A tryptophan on a loop was the most distinctive residue of this site on the C1q domain of human complement C1q subcomponent subunit A. Other loops contributed a methionine, several glycines and charges of both signs.

Target: KDQPRPAFSAIRRNPPMGGNVVIFDTVITNQEEPYQNHSGRFVCTVPGYYYFTFQVLSQWEICLSIVSSSRGQVRRSLGFCDTTNKGLFQVVSGGMVLQLQQGDQVWVEKDPKKGHIYQGSEADSVFSGFLIFPSA

Starting antibody Fv: VH: EVQLVQSGAEVKKPGSSVKVSCKASGYTDDSTLISWVRQAPGQGLEWMGEINPASGKTYYAQKFQGRVTITADESTSTAYMELSSLRSEDTAVYYCARSYSDDTPFPYWGQGTLVTVSS VL: NFMLTQPHSVSESPGKTVTISCTRSSGSIRRAGVQWYQQRPGSAPTTVIYRDKQRPSGVPDRFSGSIDSSSNSASLTISGLKTEDEADYYCQSFDGSIYGYVFGGGTKLTVL

This is the structural model for those sequences.
Amino acid sequence: KDQPRPAFSAIRRNPPMGGNVVIFDTVITNQEEPYQNHSGRFVCTVPGYYYFTFQVLSQWEICLSIVSSSRGQVRRSLGFCDTTNKGLFQVVSGGMVLQLQQGDQVWVEKDPKKGHIYQGSEADSVFSGFLIFPSA
Amino acid sequence: EVQLVQSGAEVKKPGSSVKVSCKASGYTDDSTLISWVRQAPGQGLEWMGEINPASGKTYYAQKFQGRVTITADESTSTAYMELSSLRSEDTAVYYCARSYSDDTPFPYWGQGTLVTVSS
Amino acid sequence: NFMLTQPHSVSESPGKTVTISCTRSSGSIRRAGVQWYQQRPGSAPTTVIYRDKQRPSGVPDRFSGSIDSSSNSASLTISGLKTEDEADYYCQSFDGSIYGYVFGGGTKLTVL
Repeated sequence: KDQPRPAFSAIRRNPPMGGNVVIFDTVITNQEEPYQNHSGRFVCTVPGYYYFTFQVLSQWEICLSIVSSSRGQVRRSLGFCDTTNKGLFQVVSGGMVLQLQQGDQVWVEKDPKKGHIYQGSEADSVFSGFLIFPSA
Repeated sequence: EVQLVQSGAEVKKPGSSVKVSCKASGYTDDSTLISWVRQAPGQGLEWMGEINPASGKTYYAQKFQGRVTITADESTSTAYMELSSLRSEDTAVYYCARSYSDDTPFPYWGQGTLVTVSS
Repeated sequence: NFMLTQPHSVSESPGKTVTISCTRSSGSIRRAGVQWYQQRPGSAPTTVIYRDKQRPSGVPDRFSGSIDSSSNSASLTISGLKTEDEADYYCQSFDGSIYGYVFGGGTKLTVL
């Protein structure tokens, strides 16, 4: 109520071309503004336990990871993949709980070898995260 | 700025092969894909195929399947397109173009390589 | 497989507005999206519209793109025509079913 409650959801409408950080350029919700829509990174200001999830649309091979950095160390989830290559629309979803310290960052990365992401306007890809509870 | 620089014009005899190179310079990253597009004199653009240099995976237009081979050398940032069993109708300007995902636009094009097939 | 159909040529006077159509024969053009390329004589193509209506940096805002889902078509609109706009224009869409790029046949724009 009187404490910060970071939460965000962002979607893709016109993300920058290039790079392996999946940028969700259009903010739907950005309470306390933890999500940096130009870089595609969540930045932690309230230490605590956070839930992150994504839903990303693809027609071809895609592998995505939830990536965090803390004090110069980068950690990656195992890949969340769909290796279907028949042109059918598929949604790849992933999620995890992370304990974060102030300044830690979280983002979604694609595998450049399996990096197809739907770029059209008919359906949304989304990245969301929120504080579950702060650390004591 | 990304630049794509292609090898020079070639004159070939029917039945031979041609291999055109496309070197990327400037800012590049491993999410880059390279497509090849040709344009016969006075005609429109025709996509031939694409390579993902990070994996070596290729896709070819059906019209060229079996005659075109696209390769890449990631260490030199160079892609190659080889077209075999040349015929006079293969006379065209061959462009390389890069994209960043399978269905993104082609924001960068090479200068084009004229291949002339004549007896 | 699908085709993209464009008029062979269009012409209009300087300062006026022209619209170039691009009709997709099967599969949703809105779902697949459309790019537009300009090609001046002797030059490589350059992108003027991507993702239906987005302009790359450096493309004037007098270039605009739109989609009409009911006719399964895209349009490139150029307002305030200048003589430098005289070029060939190609639409392009991705074929997600077979992994391929399809270009329209091209439209020659003449500025009289």

Every structure was predicted and every binding outcome inferred from those models, with nothing measured. Binder residues are marked VH or VL, and all others belong to the target. Numbering runs sequentially along each chain, without an antibody scheme.

## Candidate 1

With VL p.Arg31Lys in CDR-L1 and VL p.Ser97Asn in CDR-L3, predicted affinity stayed level with the start, which remained the best design so far. Like the arginine, VL Lys31 lay against Phe89, formed a salt bridge with Glu122 and bonded through its backbone to Tyr118, suggesting that either long, positive side chain fitted. VL position 97 stayed peripheral.

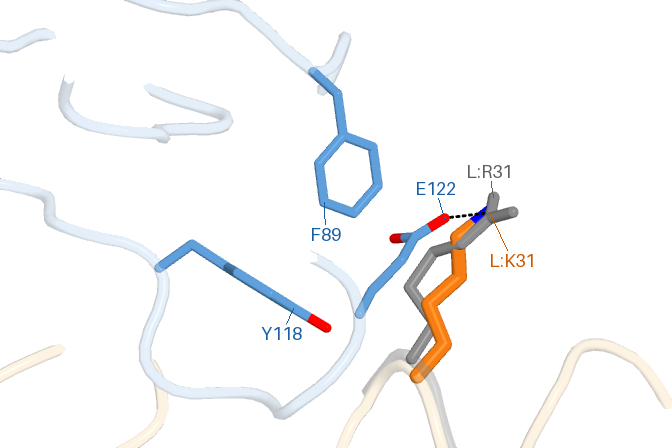
VL p.Arg31Lys beside Phe89, Tyr118 and Glu122, with the old side chain gray, the new one orange and target residues blue. Here and below, any dashes link polar atoms that lie close in one sampled model; some don't hold up in repeat predictions, and the text doesn't count them.

## Candidate 2

VH p.Asp30Ile in CDR-H1 and VL p.Gly96Gln in CDR-L3 pushed predicted binding sharply downward. VH Asp30 had hydrogen-bonded to Asn20, and the VL Gly96 backbone to Trp60. Isoleucine has no polar side-chain group and glutamine needs more room than glycine, but the complex was too uncertain to show whether either mattered.

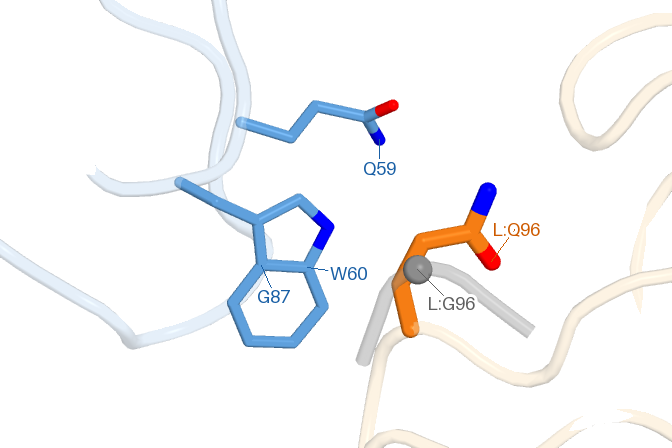
VL p.Gly96Gln with target Gln59, Trp60 and Gly87.

## Candidate 3

VH p.Pro107Tyr in CDR-H3 and VL p.Gln54Thr in CDR-L2 appeared inconsequential for modelled binding. Tyrosine took over the proline's contact with Met17, while the shorter threonine lost a hydrogen bond to Asn14. The VH Asp30 bond to Asn20 and the VL Arg31 salt bridge to Glu122 also disappeared, perhaps offset by new VH bonds to Arg12, Lys113 and Gln119.

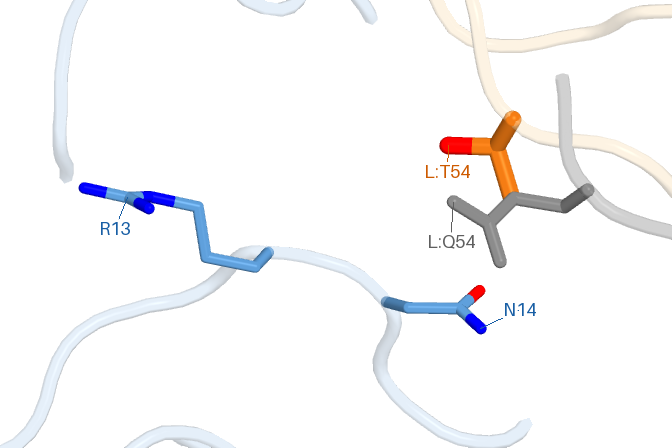
VL p.Gln54Thr with target Arg13 and Asn14.

## Candidate 4

For VL p.Arg51Asp in CDR-L2 with VL p.Gly96His, predicted affinity fell steeply. VL Arg51 had bonded to Asn14, Gln119 and the Pro15 backbone, a donor role that aspartate could hardly fill. No reliable arrangement emerged, and the histidine's bulk was an equally possible cause.

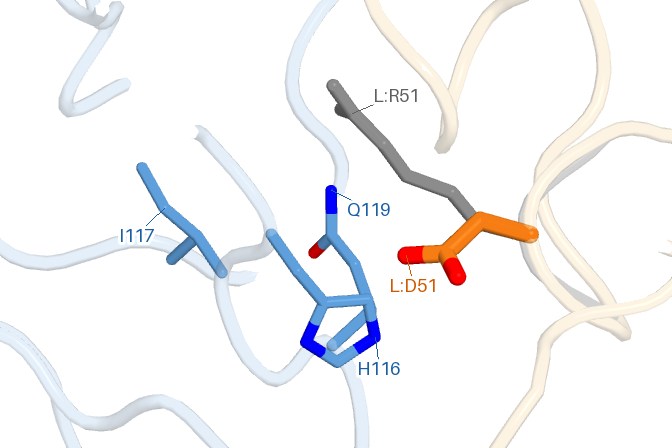
VL p.Arg51Asp with target His116, Ile117 and Gln119, the old binder overlaid on the new pose.

## Candidate 5

VH p.Ser31Asp in CDR-H1 pushed predicted binding upward and was carried forward. Aspartate kept the serine's hydrogen bond to the Gly19 backbone, and added contact with Gly18 and a salt bridge to Lys110. This mutation alone earned the credit, probably by meeting a positive charge without giving up an existing bond.

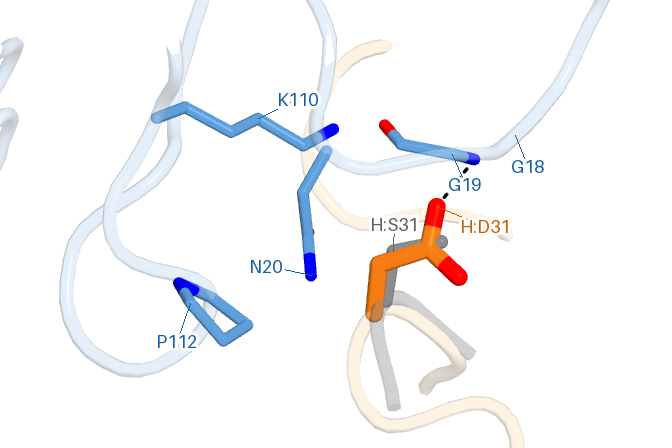
VH p.Ser31Asp with target Gly18, Gly19 and Lys110.

## Candidate 6

VH p.Asn52Phe in CDR-H2 and VL p.Gly96Val appeared highly detrimental to modelled binding. Phenylalanine lost the asparagine's hydrogen bond to the Pro112 backbone. VL Val96 rested against Gln59 and Gly87 and lacked the glycine's backbone bond to Trp60. Nonpolar bulk seemed a poor exchange for these bonds, though neither mutation was isolated.

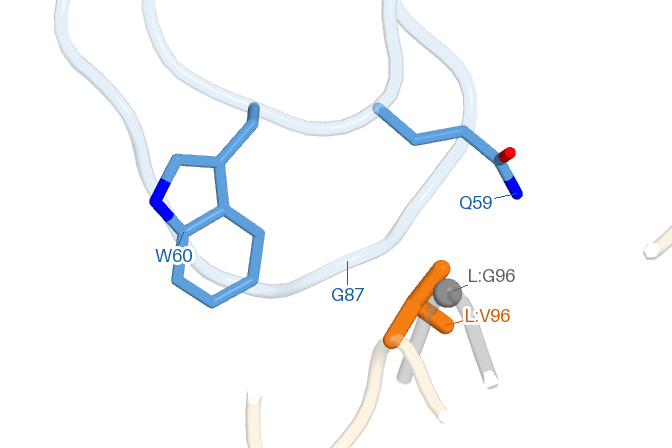
VL p.Gly96Val with target Gln59, Trp60 and Gly87.

## Candidate 7

With VL p.Arg31Phe and VL p.Gly96Leu, predicted affinity fell far below the best design so far. Phenylalanine removed the charge that had paired with Glu122, and leucine enlarged the position beside Trp60. The binder could not be placed reliably, leaving the new contacts unknown.

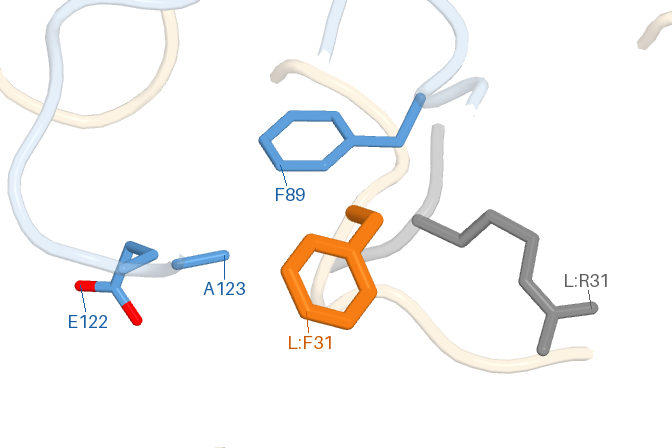
VL p.Arg31Phe with target Phe89, Glu122 and Ala123, the old binder overlaid on the new pose.

## Candidate 8

VL p.Ala32Asp and VL p.Gly33Asn in CDR-L1 moved computed binding upward, and both were kept. Neither original residue had steadily touched the target. VL Asn33 now hydrogen-bonded to the Gln119 backbone, and the VL Arg30 backbone gained a bond to Ser121. VL Asp32 had no steady contact but may have influenced the loop's shape, so credit stayed with the pair.

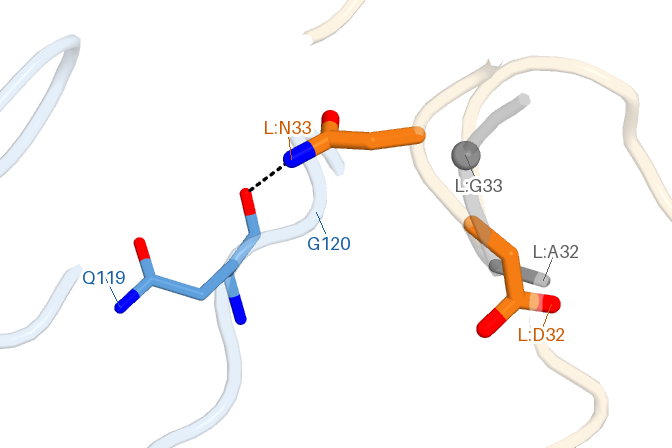
VL p.Gly33Asn and VL p.Ala32Asp with target Gln119 and Gly120.

## Candidate 9

VH p.Ala54Ser in CDR-H2 and VL p.Ser97Asp appeared severely detrimental to predicted binding. VH Ala54 had only grazed Lys113, and VL Ser97 had brushed the loops around Trp60 and Lys86. Such faint contacts did not explain the loss, and the new model was too uncertain to interpret.

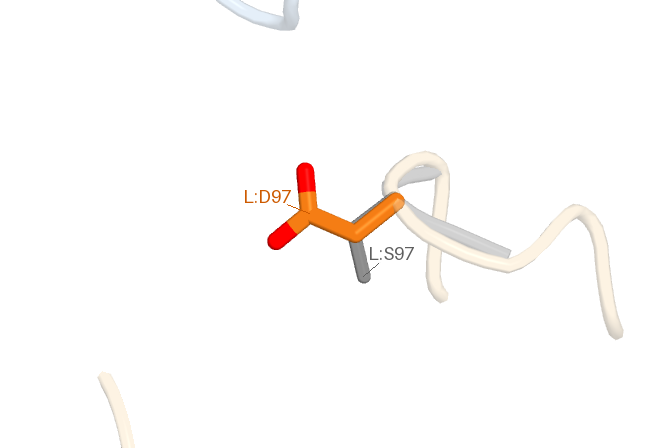
VL p.Ser97Asp, the old binder overlaid on the new pose, with no target residue near enough to draw.

## Candidate 10

For VH p.Asp103Glu with VH p.Pro105Val in CDR-H3, predicted affinity rose, and both entered the best design so far. The longer glutamate settled against Met17, which aspartate had scarcely reached. Valine maintained the proline's contact there, although VH Pro107 lost its own, and VH Tyr59 gained a bond to Asn85. Together the mutations plausibly fitted better around the flexible, nonpolar methionine.

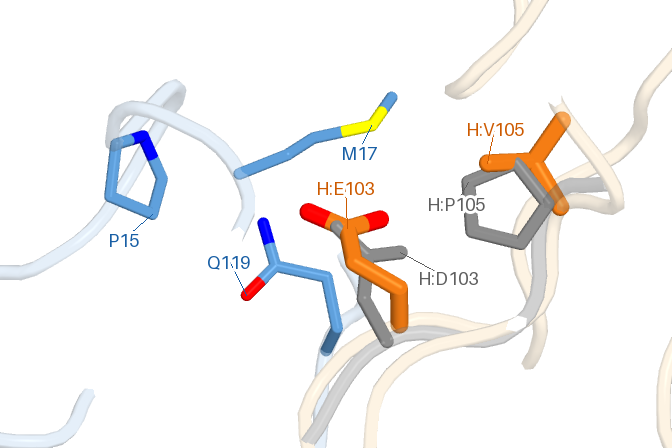
VH p.Asp103Glu and VH p.Pro105Val with target Pro15, Met17 and Gln119.

## Candidate 11

VH p.Ala54Tyr in CDR-H2 and VH p.Asp102Val in CDR-H3 drove predicted binding far downward. VH Asp102 had formed salt bridges with Arg12 and Lys110. Valine touched Lys110 and Ile117 but offered no charge, and the VH Asp31 bridge to Lys110 vanished too. Lost charge pairing was a likely cause, though VH Tyr54 also met Lys113 more loosely than alanine had.

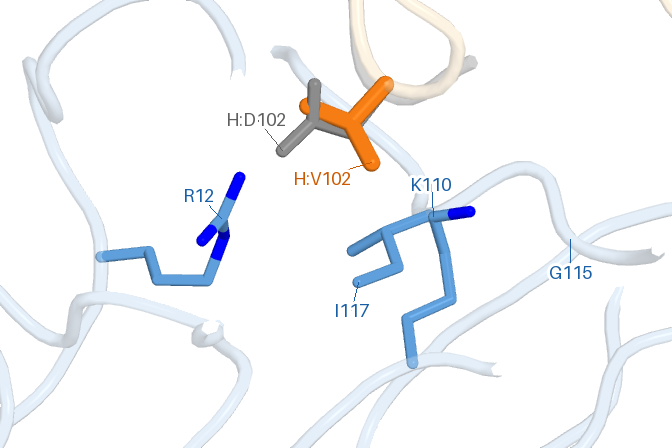
VH p.Asp102Val with target Arg12, Lys110 and Ile117.

## Candidate 12

VH p.Asp102Arg and VL p.Arg51Gln appeared detrimental to computed binding. VH Arg102 bonded to the backbones of Gly18, Gly19 and Val21, but surrendered the salt bridges and brought a like charge near Arg12. The new bonds may have compensated only partly. VL Gln51 preserved the hydrogen bonds to Asn14 and Pro15 while losing some packing.

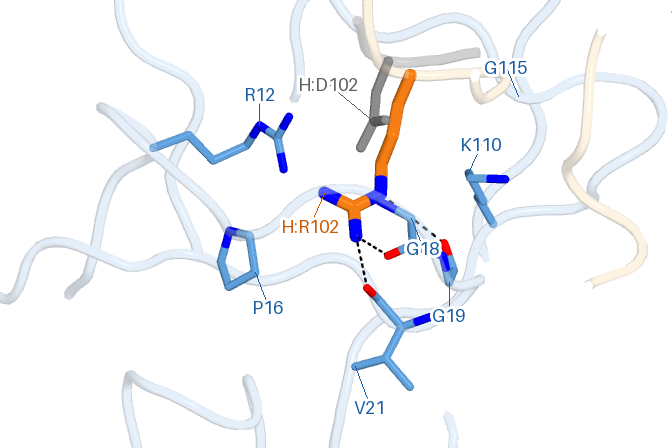
VH p.Asp102Arg with target Arg12, Gly18, Gly19, Val21 and Lys110.

## Candidate 13

With VL p.Asn33Arg, predicted affinity stayed about level, so asparagine was retained. Arginine traded the hydrogen bond to the Gln119 backbone for one to the Arg13 backbone and lay along Gln119 and Gly120. The position seemed to have room for a long side chain without rewarding it.

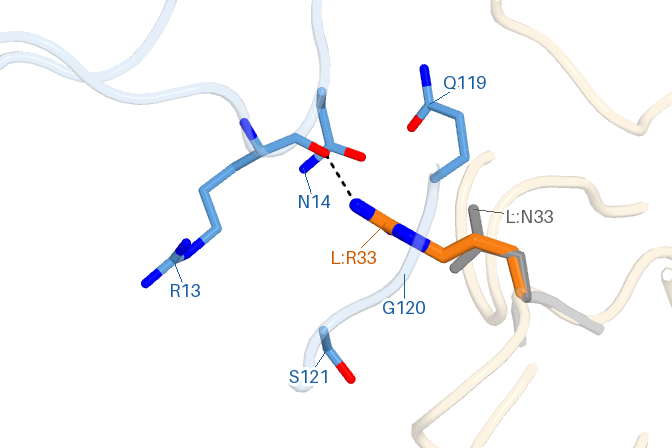
VL p.Asn33Arg with target Arg13, Gln119 and Gly120.

## Candidate 14

VH p.Asp30Gln and VH p.Asp102Glu pushed modelled binding downward. VH Gln30 stayed against Pro112 but lost the bond to Asn20. VH Glu102 kept the salt bridges yet left Ile117, and VH Asp31 no longer packed against Gly18, Gly19 or Lys110. Length may therefore have mattered alongside charge at VH position 102, though the pairing left this unproven.

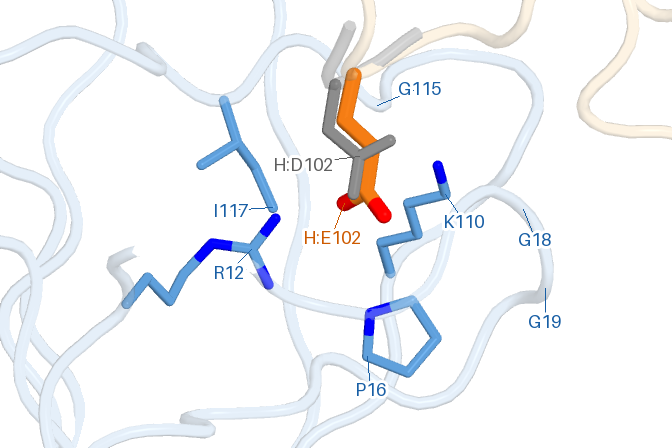
VH p.Asp102Glu with target Arg12, Lys110 and Ile117.

## Candidate 15

VH p.Asp30Asn and VL p.Asn33Ile appeared inconsequential for predicted binding and were not kept. VH Asn30 reproduced the aspartate's contacts with Asn20 and Pro112, suggesting that charge was dispensable there. VL Ile33 still touched Gln119, without the asparagine's hydrogen bond.

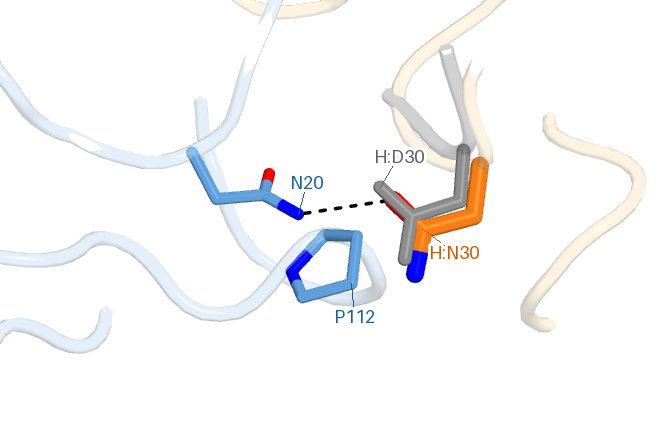
VH p.Asp30Asn with target Asn20 and Pro112.

## Candidate 16

For VH p.Thr32Ile in CDR-H1 with VL p.Asn33Gly, expected affinity roughly matched the best design so far, which stood. Neither residue at VH position 32 steadily engaged the target, while VL Gly33 bonded to Gln119 backbone to backbone. Tolerance of the restored glycine cast doubt on the asparagine side chain as the source of candidate 8's gain.

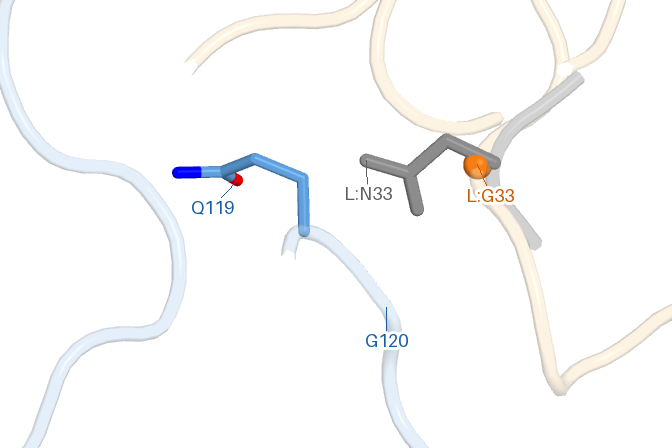
VL p.Asn33Gly with target Gln119 and Gly120.

## Candidate 17

VL p.Arg30His and VL p.Arg31His in CDR-L1 nudged predicted binding slightly downward. Their backbone bonds to Ser121 and Tyr118 survived, as did packing against Phe89, but the largely neutral VL His31 made no salt bridge with Glu122. That may have contributed, although candidate 3 had lost the same bridge without a net cost.

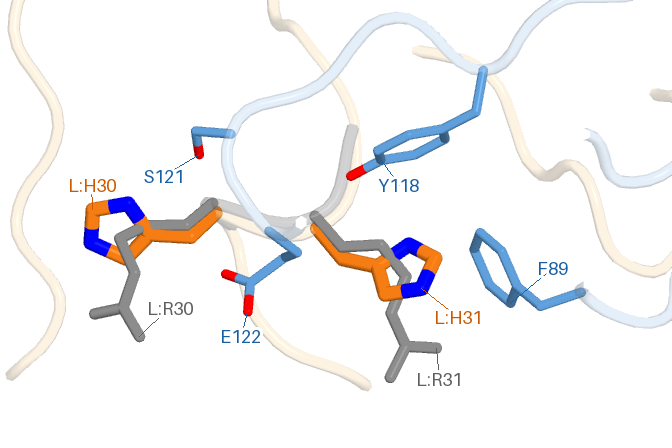
VL p.Arg31His and VL p.Arg30His with target Phe89, Tyr118, Ser121 and Glu122.

## Candidate 18

VH p.Asp29Phe in CDR-H1 and VL p.Asn33Gly appeared to make little difference to computed binding and were not kept. Phenylalanine gave up the aspartate's bond to the Gly19 backbone, VH Asp30 left Asn20 and Pro112, and VL Gly33 only skimmed Gln119 and Gly120. Gains elsewhere, including a salt bridge from VH Lys57 to Glu61, possibly balanced these losses.

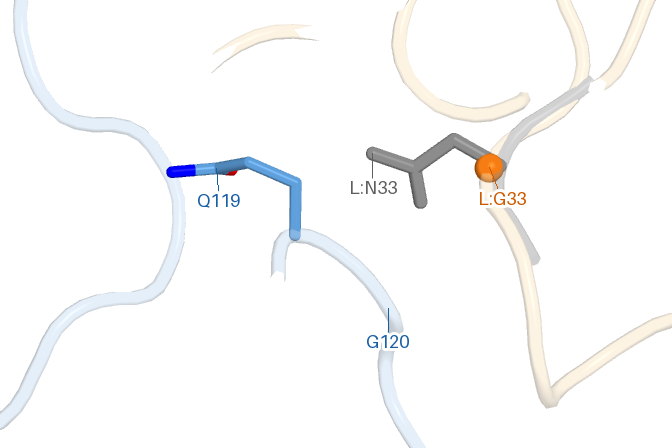
VL p.Asn33Gly beside target Gln119 and Gly120.

## The design and its interface

Candidate 10 ranked best overall, with predicted binding far better than the start. It carried VH p.Ser31Asp, VH p.Asp103Glu, VH p.Pro105Val, VL p.Ala32Asp and VL p.Gly33Asn.

Final Fv: VH: EVQLVQSGAEVKKPGSSVKVSCKASGYTDDDTLISWVRQAPGQGLEWMGEINPASGKTYYAQKFQGRVTITADESTSTAYMELSSLRSEDTAVYYCARSYSDETVFPYWGQGTLVTVSS VL: NFMLTQPHSVSESPGKTVTISCTRSSGSIRRDNVQWYQQRPGSAPTTVIYRDKQRPSGVPDRFSGSIDSSSNSASLTISGLKTEDEADYYCQSFDGSIYGYVFGGGTKLTVL

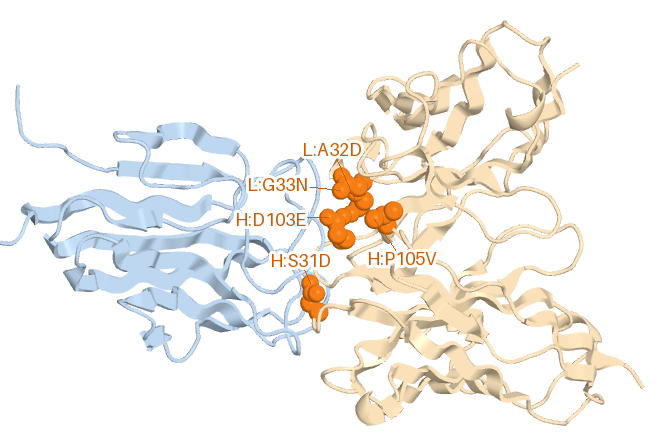
The whole final complex, with the target pale blue, the binder pale orange and side chains that differ from the start as orange spheres.

The predictions favored short acidic side chains at the target's basic patch, with VH Asp31 meeting Lys110 and VH Asp102 bridging Arg12 and Lys110. Around Met17 they favored aromatic and aliphatic surface, supplied by VH Tyr100, VH Val105, VL Tyr50 and presumably the carbon stem of VH Glu103. At Trp60, the preferred design placed VL Gly96 for a backbone bond and VL Tyr99 for packing. It also kept hydrogen-bond donors at VL position 51 and VH position 52, facing the Pro15 and Pro112 backbones, and a long positive residue at VL position 31 against Phe89 and Glu122. VL position 33 tolerated varied side chains, and VH position 30 accepted aspartate or asparagine.

The predictions argued most consistently against enlarging VL Gly96 or changing the charge or length of VH Asp102, although each such change came with a second mutation. They also disfavored VH Ser54 combined with VL Asp97, a warning that positions with little target contact were not necessarily free to change.